Researcher: The target is dTDP-4-dehydrorhamnose 3,5-epimerase.

Target sequence: MNIHSTALRGVAIVATQPFADRRGAFSRFFCKDELAAIIGNRDIVQINHSRTSMVGAVRGLHYQLPPHAEMKLVRCIRGRVWDVAVDLRAGSPTFLHWHAEELTPDNARMLVIPEGCAHGFQVLEAESELLYLHTAYYTPAAEGGLRHDEPRLGIAWPLPVADLSARDRHHPPLNADYSGMTV

Starting binder, the first template: MTKKQKELYKELLKLAEKYQKEYEKLYKEVKKKYPKLAKEVKFQIIELMSPKDHFMEYVEKGLPEQNIEALLENAKYAALWIKEEIKEKLEQ

Here is the predicted structure of the unmutated complex.
Amino acid sequence: MNIHSTALRGVAIVATQPFADRRGAFSRFFCKDELAAIIGNRDIVQINHSRTSMVGAVRGLHYQLPPHAEMKLVRCIRGRVWDVAVDLRAGSPTFLHWHAEELTPDNARMLVIPEGCAHGFQVLEAESELLYLHTAYYTPAAEGGLRHDEPRLGIAWPLPVADLSARDRHHPPLNADYSGMTV
Amino acid sequence: MTKKQKELYKELLKLAEKYQKEYEKLYKEVKKKYPKLAKEVKFQIIELMSPKDHFMEYVEKGLPEQNIEALLENAKYAALWIKEEIKEKLEQ
Repeated sequence: MNIHSTALRGVAIVATQPFADRRGAFSRFFCKDELAAIIGNRDIVQINHSRTSMVGAVRGLHYQLPPHAEMKLVRCIRGRVWDVAVDLRAGSPTFLHWHAEELTPDNARMLVIPEGCAHGFQVLEAESELLYLHTAYYTPAAEGGLRHDEPRLGIAWPLPVADLSARDRHHPPLNADYSGMTV
Repeated sequence: MTKKQKELYKELLKLAEKYQKEYEKLYKEVKKKYPKLAKEVKFQIIELMSPKDHFMEYVEKGLPEQNIEALLENAKYAALWIKEEIKEKLEQ
């Protein structure tokens, strides 16, 4: 596995390299040793799977507050998504900046989203499926979010946004005084 | 604790109690009117969405005031989307 940095500190792209022969391919999704430089002493404590049916559908943008903050490693296992991380870290030189990656089974990329960043994605192909590796347990009371159309973010979604949940329609707007979270 | 910090925490505690009572009232109304639905949403309303209890956890851990403020703002908006989710389930 190869780790590529982004402009957002700790937001990384893991390029996996399937071992292919005429029978098919074998892919390593996680290796604690190979990922040590980005994962450190964190443990994967939950693995989740999602399927999102509608092209243009958005899930996000989501985060958990300390002490329940999490790193996510996100991989597309079917279809195609535009996966985005937003920097919410107080004092970060890239505060409120975002980075996005197209994730597909074929490009075999994983987006690493550290504590203090929000995560979301848009479905580019119907019935897209993601696999999530989480370093913290799901903690509903520590959950927060940002709207996909938050003006201070300026996220350039590739398609018209569709199929938002009640949760994702009701995230707090950012005010001028918003200074992020401390992780 | 300084005098200013003590006043701030008292104000934040009042706010956390307000949202806790709002969640409890919502659950009581749903349980009375729609008992089957109440079982489906209990986890979201009462058991894990208890802003006062989570406020006290954050204070005990010494979390920054801005994180505690975000907790309480998120609890306010969670009350809104839980109501919308309940409304959507009733229309199914």

Modeller: All structures and binding effects here are computed estimates, untested by experiment.

Researcher: Binder Y58 rests against target P67, and binder P64 against target T182. Is Y58F+P64L a stronger binder than the template, or weaker?

Modeller: Much weaker in the prediction, with no reliable placement on the target. Losing the tyrosine hydroxyl or the loop-stiffening proline could be responsible; this mutant cannot separate them.

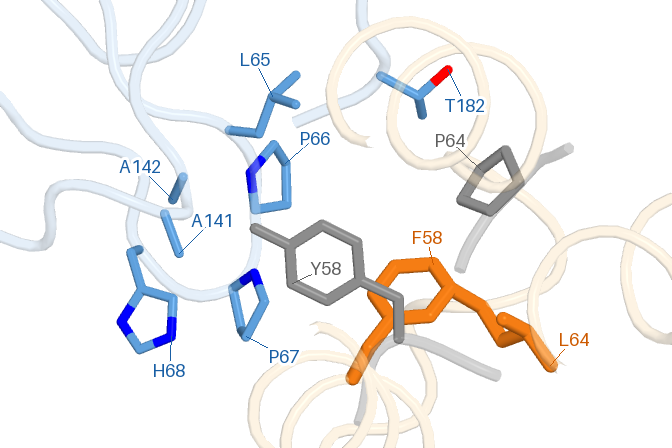
Y58F+P64L near target P66, P67 and T182, with old side chains gray, new ones orange and target residues blue. The close-ups each come from a single predicted structure, whose polar contacts are dashed; the description keeps to bonds found in a majority of the models.

Researcher: Binder K61 touches target P67, while binder E84 meets target A166 and H170. How would K61L+E84K change the interaction?

Modeller: It is predicted to weaken greatly, leaving the binding geometry uncertain. Lysine at 84 may be repelled by nearby target R169, though K61L could also contribute.

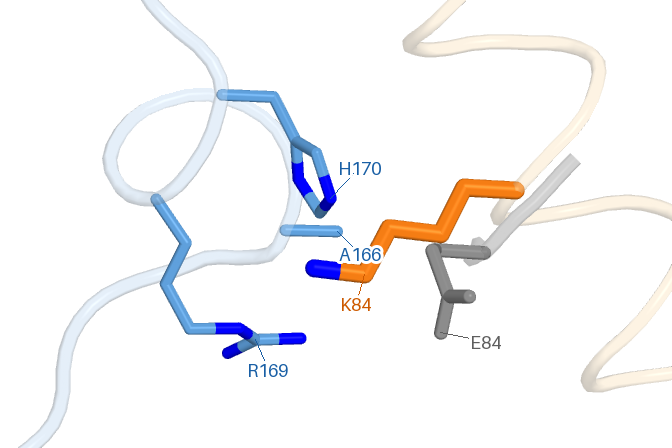
E84K overlaid on the template's pose, beside target A166, R169 and H170.

Researcher: Binder H54 lies against target A141. Where does H54E land relative to the template?

Modeller: Below it in predicted binding, without a dependable pose. Glutamate may cover that small nonpolar side chain less well than a histidine ring does.

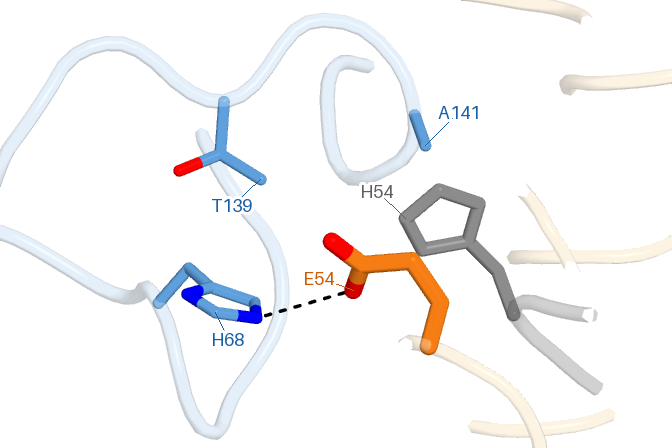
H54E with target H68, T139 and A141.

Researcher: Binder F55 has no persistent target contact, and binder A70 touches target L65. Does F55M+A70I bind more tightly?

Modeller: Yes, the models favor it, and it becomes the template. M55 makes no lasting contact either, but I70 reaches target Y178 and M181 as well as L65. Binder E47 also meets target P140, and binder N74 hydrogen-bonds to target Y63. Fuller coverage of a hydrophobic patch is a plausible reason, although the mutations come together.

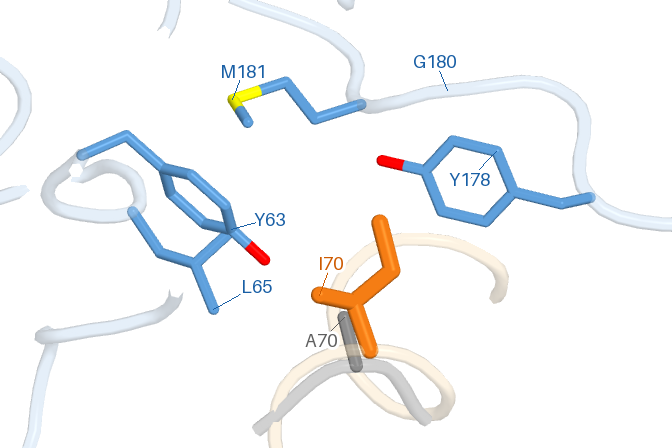
A70I among target L65, Y178 and M181.

Researcher: With binder I70 against target L65, Y178 and M181, does binding survive I70V intact?

Modeller: No, predicted binding weakens, so isoleucine stays. Valine keeps only L65, and binder K61 and L71 lose touch with target P67 and L65, respectively. Like alanine, valine seems too short to span the patch.

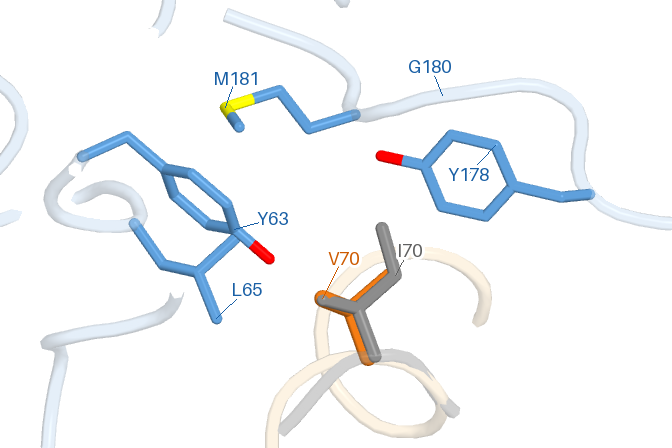
I70V facing target L65, Y178 and M181.

Researcher: Binder Y77 lies along target H170, H171, P172 and P173. Does Y77L improve binding?

Modeller: No, it makes predicted binding far worse, and no convincing pose emerges. A flat aromatic ring probably suits those histidine and proline rings better than a shorter, branched side chain.

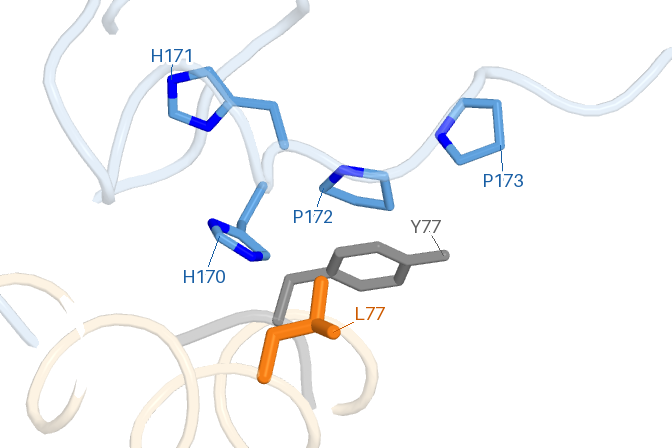
Y77L beside target H170, H171, P172 and P173.

Researcher: Binder L48 touches target P140. Binder N74 hydrogen-bonds to target Y63 and sits against G144. Is L48M+N74Q stronger or weaker?

Modeller: Neither; it is expected to bind about equally, so the template stands. M48 still touches P140. Q74 keeps both partners, adding contact with target P172 and a hydrogen bond to the target's G145 backbone, while binder E47 leaves P140. These conservative swaps seem to preserve the essential chemistry, and extra contacts need not bring a gain.

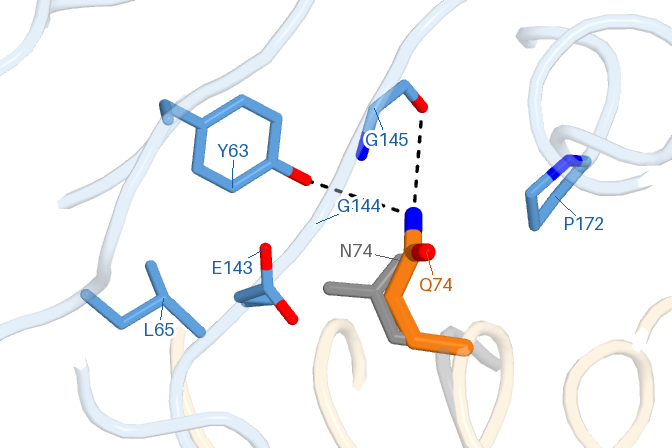
N74Q with target Y63, G144, G145 and P172.

Researcher: Binder K4, in the first helix, has no regular partner on the target. What would K4E do to the interaction?

Modeller: Weaken it, according to the models, so lysine stays. E4 has no regular partner either, and the contacts do not explain the decline.

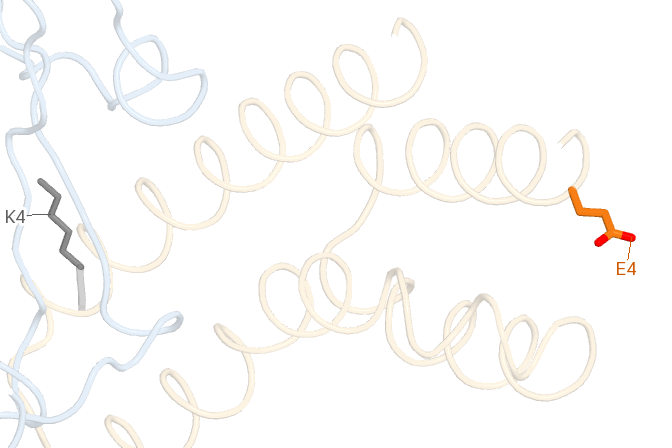
K4E with the old binder overlaid on the new pose and no target residue close enough to draw.

Researcher: Binder N74 still has its hydrogen bond to target Y63 and its contact with G144. Where does N74Y land?

Modeller: Far below the template in predicted binding. Y74 touches target E143, G144 and P172 and hydrogen-bonds to R167, but the Y63 bond disappears, and binder Y77 loses target H170 and H171. The site accommodates either amide, whereas a bulky ring probably unseats the neighboring tyrosine.

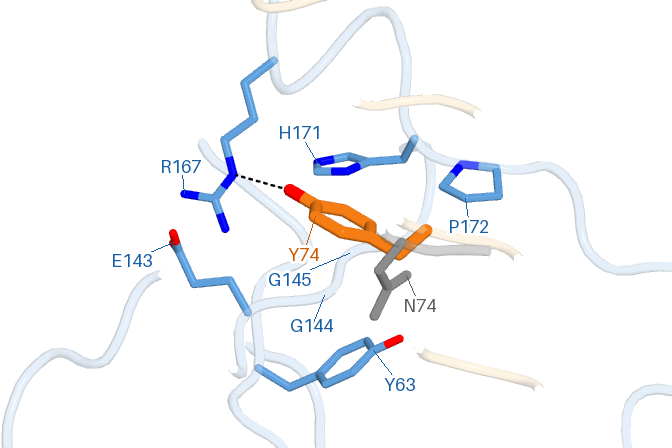
N74Y among target Y63, E143, G144, R167 and P172.

Researcher: Binder E7, in the first helix, makes no sustained target contact. Does E7K bind more tightly?

Modeller: Yes, it is predicted to, and becomes the template. K7 also stays off the interface. Together with K4E, this hints that positive charge helps here, though the contacts offer no mechanism.

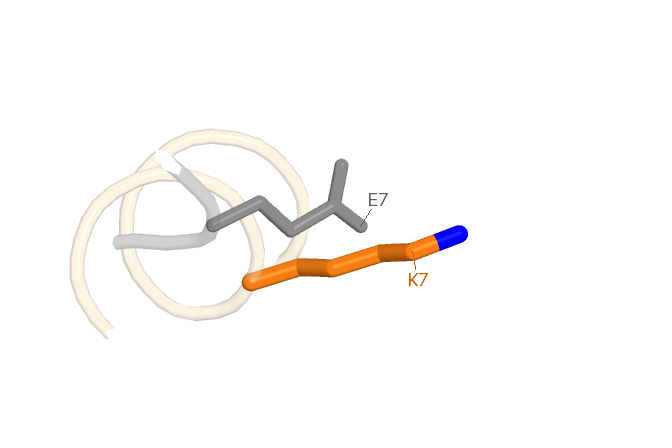
E7K with the old binder overlaid on the new pose and no target residue within drawing range.

Researcher: Binder E84 touches target H170, and binder E88 forms a salt bridge with target R169. Does binding survive E84K+E88G?

Modeller: No, computed binding falls sharply, with no trustworthy pose. The mutant removes the acids near R169, introduces a like charge and puts flexible glycine into a helix. Both mutants containing E84K fare badly, but neither isolates it.

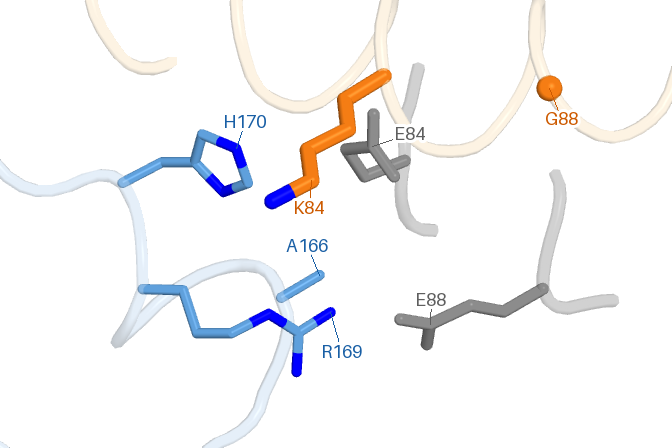
E84K+E88G overlaid on the template's pose, near target A166, R169 and H170.

Researcher: Binder I68, in the fifth helix, has no consistent target contact. Does I68A improve binding?

Modeller: Yes, in the prediction, making it the new template. A68 has no such contact either, but the interface shifts. Binder H54 and Q66 gain hydrogen bonds to the backbone of target A141 and S179, respectively. Binder I45 replaces E47 against target P140, and binder Y58 stops resting on target P67. The smaller side chain may let the helices settle differently.

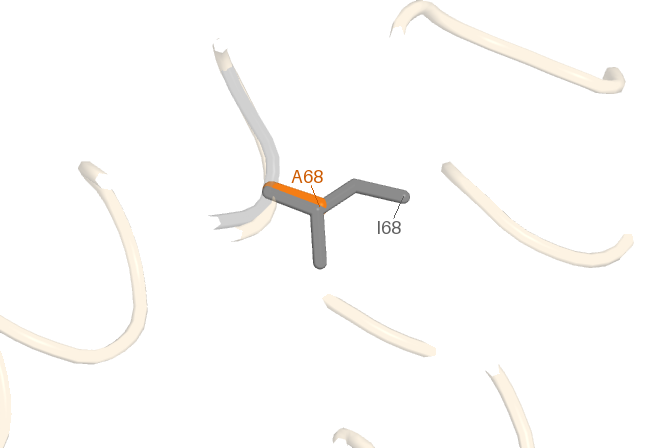
I68A, with no target residue near enough to show.

Researcher: Binder H54 now touches target A141 and A142 and hydrogen-bonds to the A141 backbone. Is H54E stronger or weaker than this template?

Modeller: Neither; predicted binding is about the same, and histidine stays. E54 hydrogen-bonds to target H68 instead, while binder Q66 no longer nestles against target G180. The new bond may offset the losses. Since this mutation hurts the starting design, its effect apparently depends on the surrounding binder.

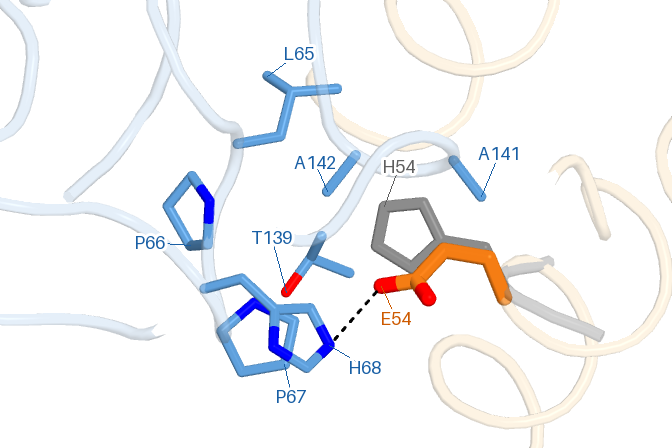
H54E with target H68, A141 and A142.

Researcher: Binder I46, in the third helix, does not stay in touch with the target. How would I46D change the interaction?

Modeller: The models weaken it greatly. D46 gains no partner, binder I45 loses target P140, and binder H54 loses its A141 backbone bond and A142 contact on the target. Replacing a hydrophobic side chain with a charged, poor helix former may disturb the structure supporting them.

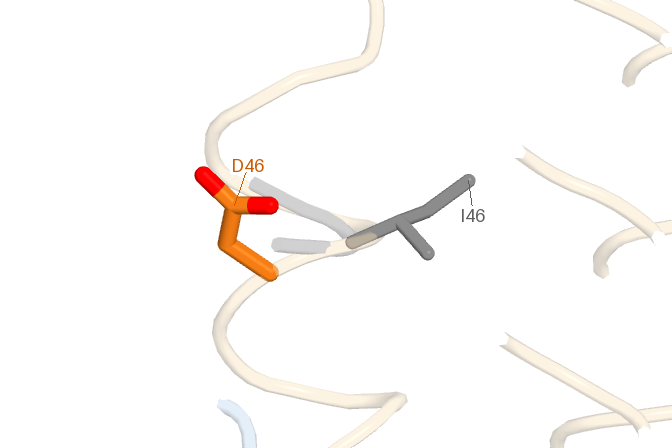
I46D with the old binder overlaid on the new pose and no target residue close enough to draw.

Researcher: Binder N67 sits against target M181 and T182 and hydrogen-bonds to the T182 backbone. Where does N67F land?

Modeller: Far below the template in predicted binding, with no well-defined pose. Phenylalanine cannot supply that hydrogen bond and may be too bulky.

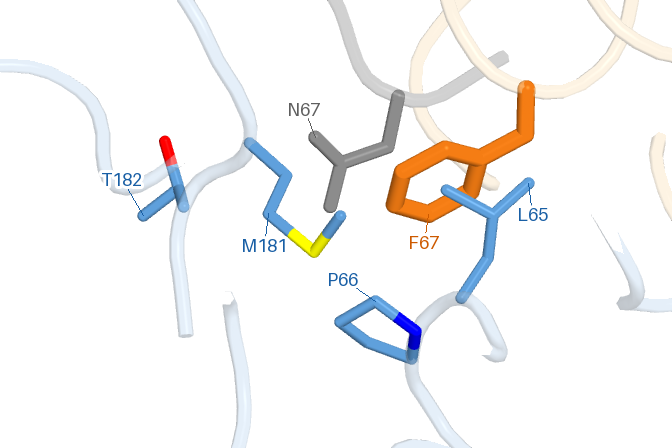
N67F near target L65, P66, M181 and T182.

Researcher: Which design comes out best?

Modeller: The one carrying E7K+F55M+I68A+A70I. Its predicted binding is far better than the start's, and its interface is modelled with confidence.

Final sequence: MTKKQKKLYKELLKLAEKYQKEYEKLYKEVKKKYPKLAKEVKFQIIELMSPKDHMMEYVEKGLPEQNAEILLENAKYAALWIKEEIKEKLEQ

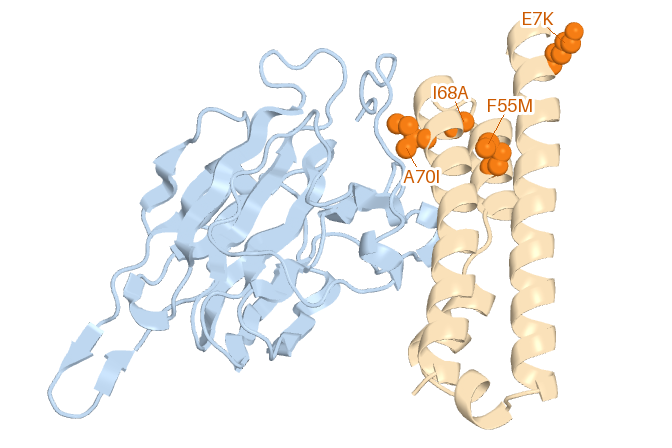
The final complex, with the target pale blue, the binder pale orange and side chains differing from the start as orange spheres.

Researcher: What does this target want from a binder?

Modeller: The predictions favor a fifth helix with isoleucine at 70 spanning target L65, Y178 and M181, and an aromatic at 77 along target H170 to P173. They favor amides at binder 67 and 74, hydrogen-bonding to the target's T182 backbone and Y63, respectively. Binder E84 and E88 pair with target R169, supported by W81 against target A166, R167 and H170. Nonpolar binder residues 45, 48 and 49 cover target P140.

Away from the interface, the models prefer lysines at binder 4 and 7, alanine at 68 and isoleucine over aspartate at 46. They argue against shrinking 70 or 77, placing bulky rings at 67 or 74, and, less certainly because those mutations come in pairs, removing the acids near target R169 or altering binder Y58 and P64.